Student: Which surface does this minibinder cover on its target, a histidine phosphatase family protein from Chloroflexota?

The target: MNLVLVRHGETEANLAMRWSGSKDLTITNLTDAGRMQATKLGRWFKDRRFTPTHVYSSPQKRAYDTAQLAGGQWGLSITKMEDLRETGAGIFEGMTWPEIEDQYPKEAELFRDSRNWSFIQDAESEQGRRERGSRVLRYVIDNHSNNDTVVMFAHAGIIQQAVSAIFESPRLWGLAARNTALYEFAIDIEHWDENSSVRSNPTAWRILRFNEQPHLS

The starting binder: SEEERDREYAEYIADNVRNTYIELYGGDPDLDVEIEVEKVIVDGKILFVLNIKVSFKGKVTILKANVLRFK

Predicted complex (target, then binder):
């Protein structure tokens, strides 16, 4: 099967360099440029005659709006999936990094040095992030077949956790995802749950696209 | 040939992976990303595997990733 992971378009928070999180805020709405990115992605899909079998989205407005703009022409239902929400950044949500350094200097220093989410009050834990990424991948394995093409519209943090689950590596968590960038994997669902040697087999899963913006030249 | 196209595509994906790590680390000079494209034969089929080594401030991560060229 093919799994396509898409980050939402540009938001006001992205432009202002404010940390987004698991909640919807006025500043996390798509910009006009973000809507254009999503519309261009939709055109790129149409021009290539790409049609998925299933479409999922984070329930968060910025991701769902991107899914509607990019995927509305497919005429498919967009299933909202709670596990596709952005990873929780706790008390850092809505703040710029300078504001964080000013207001939470100890947490800022500890996080900068370690990238350990446990230093941020109310943030989703490292284990919780990994478990959610693994649940996203597990959902695909349990609910789809090798004939399916699945598109998921989500956020940088949860996309990286899903990619880390595919790679079986906890150290991929920080992979960047550009706005409306695509990650695409071919996954052999029928052989996925065989012993761990199958997942290291080069035929079990493959990268087709990695952080690509083919619709934005 | 198909093998040459597959290798070229694997090198293209390797570049995307490298650039993604560079972006993540803000171009930090302490980041070192080494990627080797390895030809592997599995059940008589030629496949290309990325051997990825990421080094940052004394921490080393080693990854293997398989590449598929779509048509």
């Amino acid at each position: 099967m093919n799994l396509v992971l898409v980050r939402h378009g540009e938001t006001e928070a992205n432009l202002a360099m404010r940390w987004s999180g698991s909640k919807d805020l006025t500043i996390t709405n798509l910009t006009d440029a973000g809507r254009m990115q999503a519309t261009k992605l939709g055109r790129w899909f149409k021009d290539r005659r790409f049609t998925p079998t299933h479409v999922y989205s984070s329930p968060q407005k910025r991701a769902y709006d991107t899914a509607q703009l990019a995927g509305g022409q497919w005429g498919l239902s967009i299933t909202k999936m709670e596990d596709l929400r952005e990873t929780g950044a706790g008390i850092f949500e809505g703040m710029t990094w300078p504001e964080i350094e000013d207001q939470y200097p100890k947490e800022a220093e500890l996080f900068r040095d370690s990238r350990n989410w446990s230093f941020i009050q109310d943030a989703e834990s490292e284990q919780g992030r990994r478990e959610r990424g693994s649940r996203v991948l597990r959902y695909v394995i349990d609910n789809h077949s090798n004939n399916d093409t699945v598109v998921m519209f989500a956020h940088a943090g949860i996309i990286q956790q899903a990619v880390s689950a595919i790679f079986e590596s906890p150290r991929l968590w920080g992979l960047a995802a550009r706005n409306t960038a695509l990650y695409e994997f071919a996954i052999d669902i029928e052989h996925w749950d065989e012993n761990s040697s199958v997942r290291s087999n080069p035929t079990a899963w493959r990268i087709l696209r990695f952080n690509e913006q083919p619709h934005l030249s | 040939s198909e093998e040459e196209r597959d290798r070229e595509y694997a090198e293209y994906i390797a570049d995307n992976v490298r650039n993604t790590y560079i972006e993540l680390y803000g171009g930090d000079p302490d980041l070192d990303v080494e990627i080797e494209v390895e030809k592997v034969i599995v059940d008589g089929k030629i496949l290309f595997v990325l051997n990825i080594k990421v080094s940052f401030k004394g921490k080393v991560t080693i990854l293997k990733a398989n590449v598929l060229r779509f048509k």

Tutor: It covers strands and loops near the target's C-terminus, mainly using its helix, third strand and tail. Structures and binding outcomes here are computed predictions, not measurements.

Student: In the binder's strands, Leu47 rests on target Pro202, while Thr61 has no steady partner. Does Leu47Tyr + Thr61Asp hold the target more tightly?

Tutor: Seemingly yes, by prediction, so both changes carry forward. Tyr47 covers target Pro202 and Thr203, while Asp61 hydrogen-bonds to target Ser169 and lies against Arg171. The broader ring and the acid beside an arginine could each help, but their effects are inseparable here.

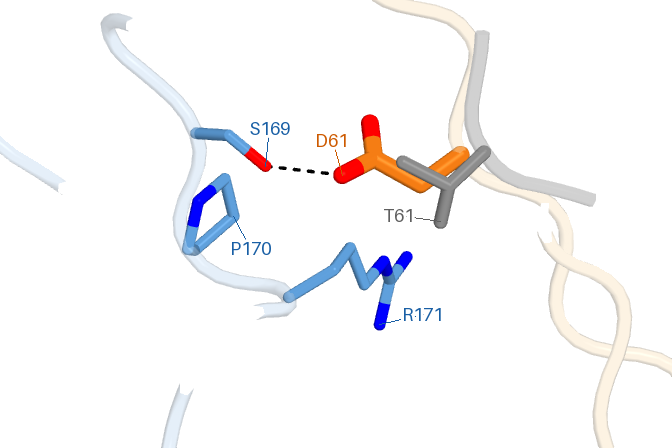
Thr61Asp near target Ser169, Pro170 and Arg171, with the old side chain gray, the new orange and target residues blue. Only one of the repeated predictions is pictured each time, with dashes for its possible hydrogen bonds; a bond that most other predictions lack is treated as absent in the text.

Student: Binder Asn66, in the third strand, hydrogen-bonds to the backbone of target Asn201, Trp205 and Ile207. Is Asn66Glu predicted to strengthen or weaken binding?

Tutor: To weaken it greatly. No reliable bound arrangement emerges, perhaps because a charged side chain that cannot donate hydrogen bonds suits this backbone poorly.

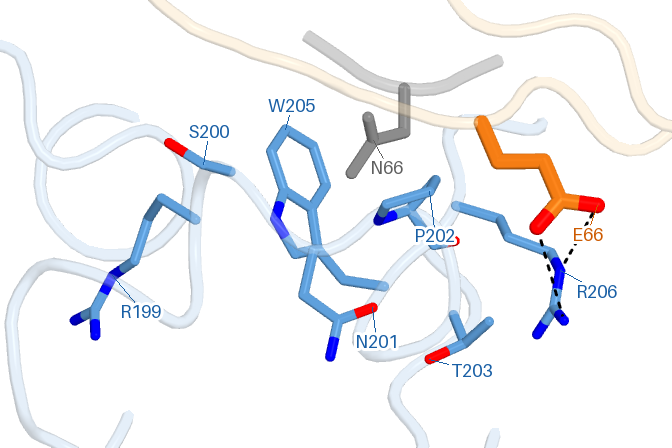
Asn66Glu near target Asn201, Pro202, Trp205 and Arg206.

Student: The binder's helical Glu23 forms a salt bridge with target Arg178, and its third-strand Ala65 touches target Phe167. Should I expect Glu23Ser + Ala65Lys to boost binding?

Tutor: No, expect a decline. Neither replacement finds a steady partner, and binder Leu63 loses target Phe167. Lysine may disturb that nonpolar patch, though either change could be responsible.

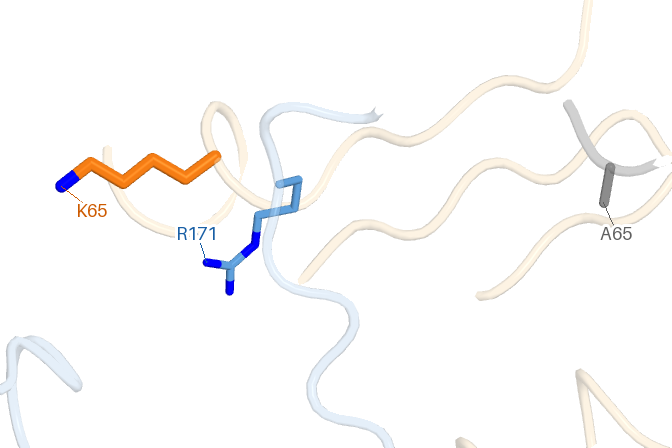
Ala65Lys near target Arg171, with the old binder laid onto the new pose.

Student: Val67, in the binder's tail, only grazes target Arg206 and Ile207. Does Val67Pro grip more tightly?

Tutor: Seemingly not; its modelled grip loosens. Proline grazes the same residues, so the contacts leave this unexplained.

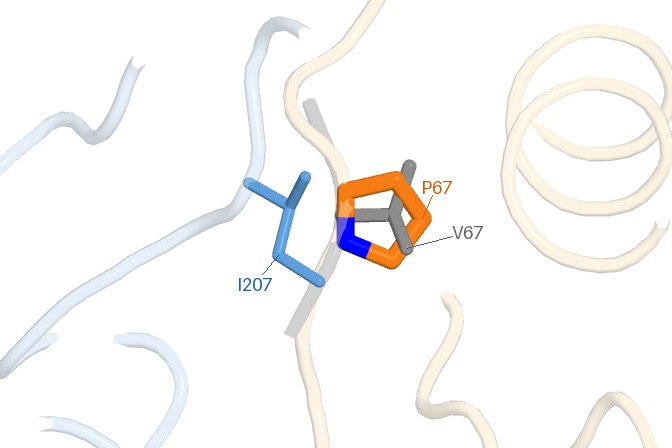
Val67Pro near target Ile207.

Student: Does Val67Tyr, at that same lightly touching position, strengthen or weaken binding?

Tutor: It is predicted to weaken it. The ring adds no contact, and binder Asn16 loses its hydrogen bond to target Phe210's backbone, suggesting a shifted fit.

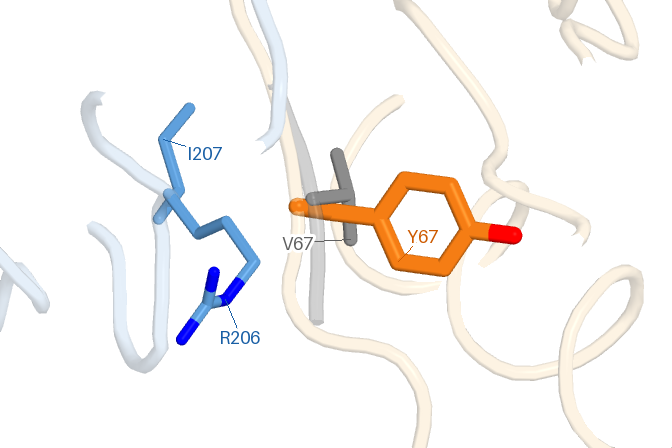
Val67Tyr near target Arg206 and Ile207.

Student: With target Arg206 near that valine, should I expect a boost from Val67Glu?

Tutor: No, expect a steep decline, with no dependable placement of the binder. Since three very different replacements falter, valine's branched shape may support the extended backbone here.

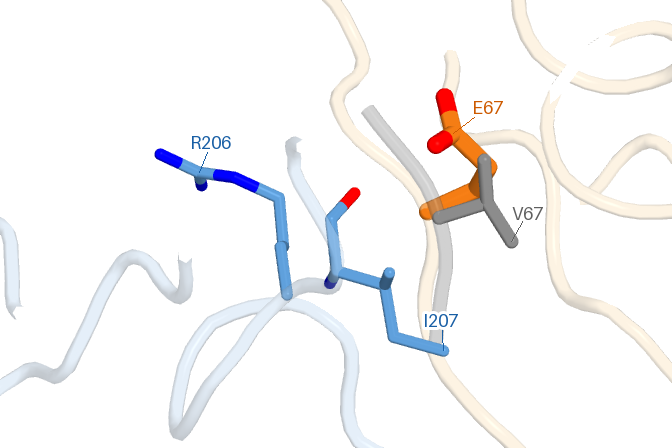
Val67Glu near target Arg206 and Ile207.

Student: Binder Ala65 leans on target Phe167. Does Ala65Pro hold on more tightly?

Tutor: Seemingly not; the predicted hold loosens. Proline reaches target Trp205 and Ile207 too, but binder Asn66 loses its backbone hydrogen bond with that isoleucine. Strand pairing may matter more than extra packing.

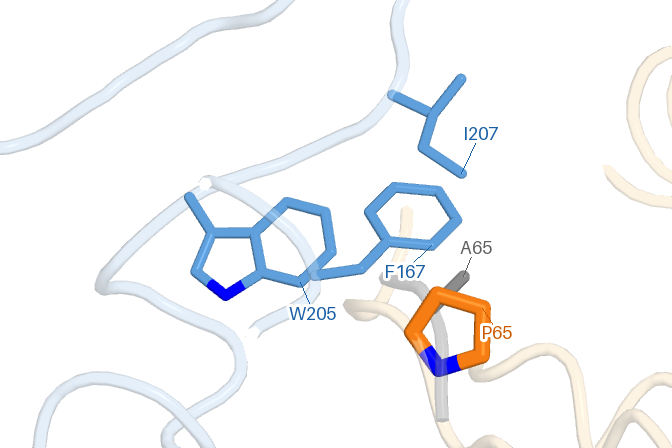
Ala65Pro near target Phe167, Trp205 and Ile207.

Student: The binder's helical Thr20 nestles against target Leu175 and Phe210 and hydrogen-bonds to Asn211; binder Val60 brushes target Arg171. Does Thr20Phe + Val60Asp strengthen or weaken binding?

Tutor: The prediction is weaker binding. Phe20 reaches target Gln160 and Tyr183 but gives up Leu175 and the hydrogen bond, while Asp60 remains peripheral. Losing threonine's hydroxyl is a plausible cause, though this trial does not isolate it.

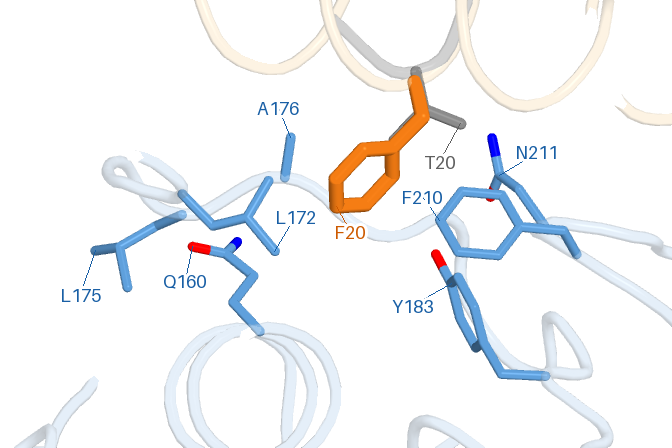
Thr20Phe near target Gln160, Leu175, Tyr183, Phe210 and Asn211.

Student: Binder Glu23 pairs with target Arg178. Should I expect Glu23Arg to boost binding?

Tutor: No, expect a decline. The two arginines now touch, and their positive charges probably repel.

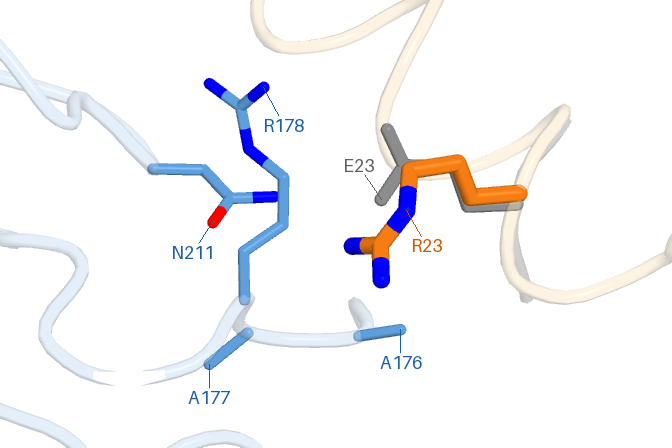
Glu23Arg near target Ala176, Arg178 and Asn211.

Student: Leu24, late in the binder's helix, lies on target Trp173, Gly174 and Leu175. Does Leu24Gly grip more tightly?

Tutor: Seemingly yes, in the model, and it joins the best design so far. Gly24's backbone hydrogen-bonds to target Arg115, and binder Thr20 gains a backbone bond with target Ala176. Removing bulk may let the helix settle against this loop.

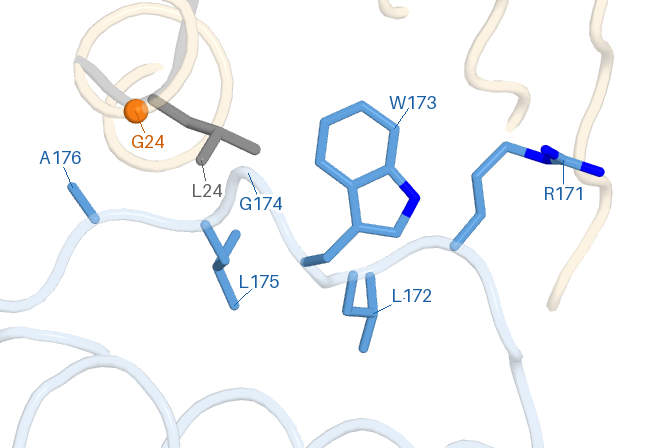
Leu24Gly near target Trp173, Gly174, Leu175 and Ala176.

Student: Besides bonding to the target's backbone, binder Asn66 touches target Pro202 and Arg206. Does Asn66Pro strengthen or weaken binding?

Tutor: It is predicted to strengthen it greatly, and it carries forward. Proline fits against target Pro202, Trp205 and Arg206 and keeps the backbone bond with Ile207, while binder Phe70 gains target Arg209. The ring probably supplies nonpolar packing and fixes the strand in a suitable shape.

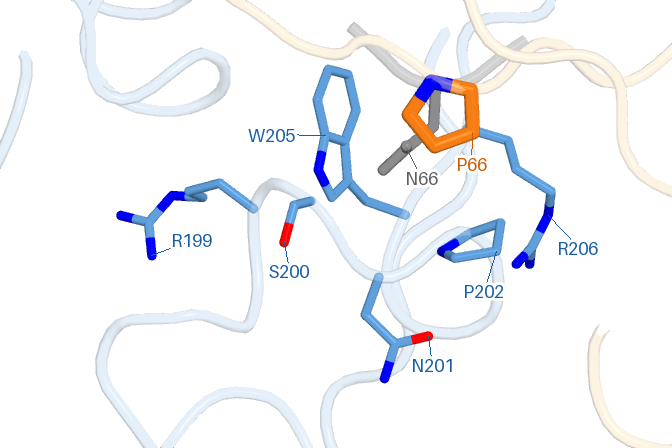
Asn66Pro near target Pro202, Trp205 and Arg206.

Student: The binder's third-strand Lys59 skims target Arg171, and its terminal Lys71 has no steady partner. Should I expect a boost from Lys59Ser + Lys71Tyr?

Tutor: No, expect little difference, so neither is kept. Ser59 hydrogen-bonds to target Arg171 and Tyr71 stays unengaged. Elsewhere, binder Lys57 gains target Asp113 while binder Phe56 loses target Arg115, possibly an even trade.

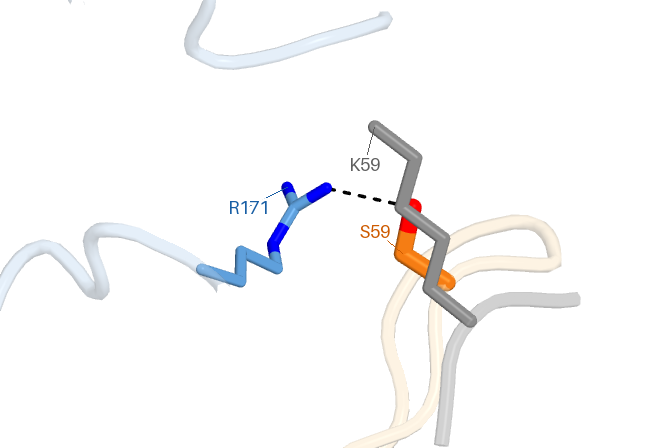
Lys59Ser near target Arg171.

Student: Does Lys59Gln alone, beside that same arginine, tighten the grip?

Tutor: Seemingly not; the predicted grip stays similar, and lysine remains. Glutamine also hydrogen-bonds to target Arg171, perhaps merely replacing bonds to water.

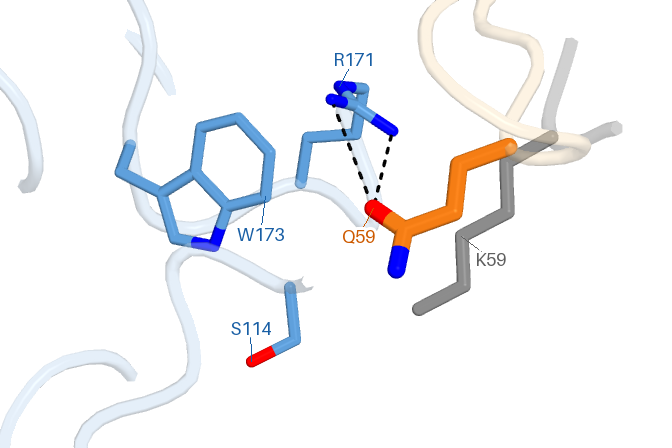
Lys59Gln near target Ser114, Arg171 and Trp173.

Student: Binder Val67 still grazes target Arg206 and Ile207. With Gly24 and Pro66 now in the binder, does Val67Tyr strengthen or weaken binding?

Tutor: It is predicted to weaken it sharply. Tyrosine only brushes target Ile207. Binder Leu68 loses its backbone bond to that residue and its packing against target Leu208, and binder Tyr9 loses its hydrogen bond to the same leucine. The bulky ring may disrupt the neighboring strand pairing.

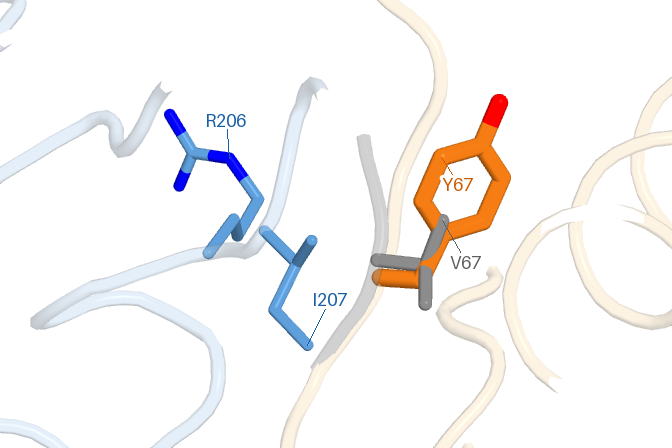
Val67Tyr near target Arg206 and Ile207.

Student: Binder Lys64 touches target Ser200, and binder Pro66 sits against target Pro202, Trp205 and Arg206. Should I expect Lys64Val + Pro66Gln to boost binding?

Tutor: No, expect a large decline. Val64 keeps target Ser200, while Gln66 keeps the backbone bond but trades target Trp205 for Asn201. Losing proline is the likelier cause, given its earlier effect alone, though valine may contribute.

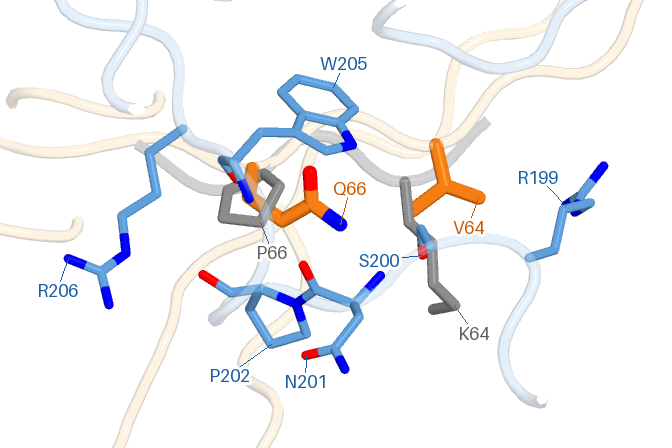
Lys64Val + Pro66Gln near target Ser200, Asn201, Pro202 and Trp205.

Student: Val49, in the binder's second strand, has no lasting target contact. Does Val49Met hold on more tightly?

Tutor: Seemingly not; the computed hold stays similar, so valine stays. Methionine reaches target Ser200 and Pro202, but immobilizing its flexible chain may offset that gain.

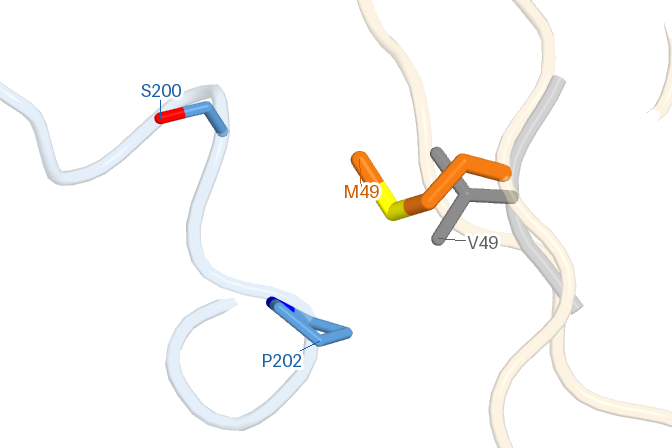
Val49Met near target Ser200 and Pro202.

Student: On the binder's helix, Tyr12 rests on target Glu212, and Glu23 pairs with target Arg178. Does Tyr12Ser + Glu23Asp strengthen or weaken binding?

Tutor: Neither; predicted binding stays about the same, and the pair is not kept. Ser12 loses contact, and the shorter Asp23 only skims target Ala176. Both the tyrosine's packing and the salt bridge therefore look dispensable, at least in this combination.

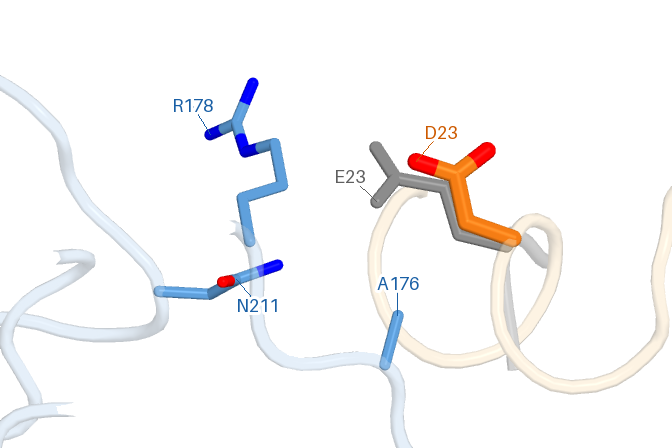
Glu23Asp near target Ala176, Arg178 and Asn211.

Student: Which variant ranks best overall?

Tutor: The one carrying Leu24Gly + Leu47Tyr + Thr61Asp + Asn66Pro, predicted to bind far better than the start: SEEERDREYAEYIADNVRNTYIEGYGGDPDLDVEIEVEKVIVDGKIYFVLNIKVSFKGKVDILKAPVLRFK

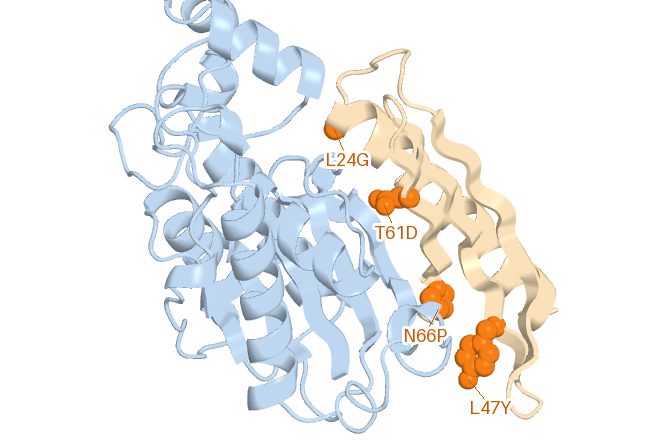
The final complex, with the target pale blue, the binder pale orange and side chains differing from the start as orange spheres.

Student: What does this target want from a binder?

Tutor: The predictions favor backbone pairing with target Ile207 through binder positions 66 and 68, with proline at 66 and valine at 67. Nonpolar Leu63 and small Ala65 on the binder cover target Phe167. Along the binder's helix, they favor Thr20, hydrogen-bonded to target Asn211, and glycine at 24 beside the target's loop. Binder Tyr47 on target Pro202 and binder Asp61 beside target Arg171 are favored as a pair.

They disfavor glutamate at binder position 66, proline at 65, replacing Val67, and a positive charge facing target Arg178. Extra contacts from binder positions 49 and 59 bring little predicted benefit, suggesting that backbone fit matters more than touching additional residues.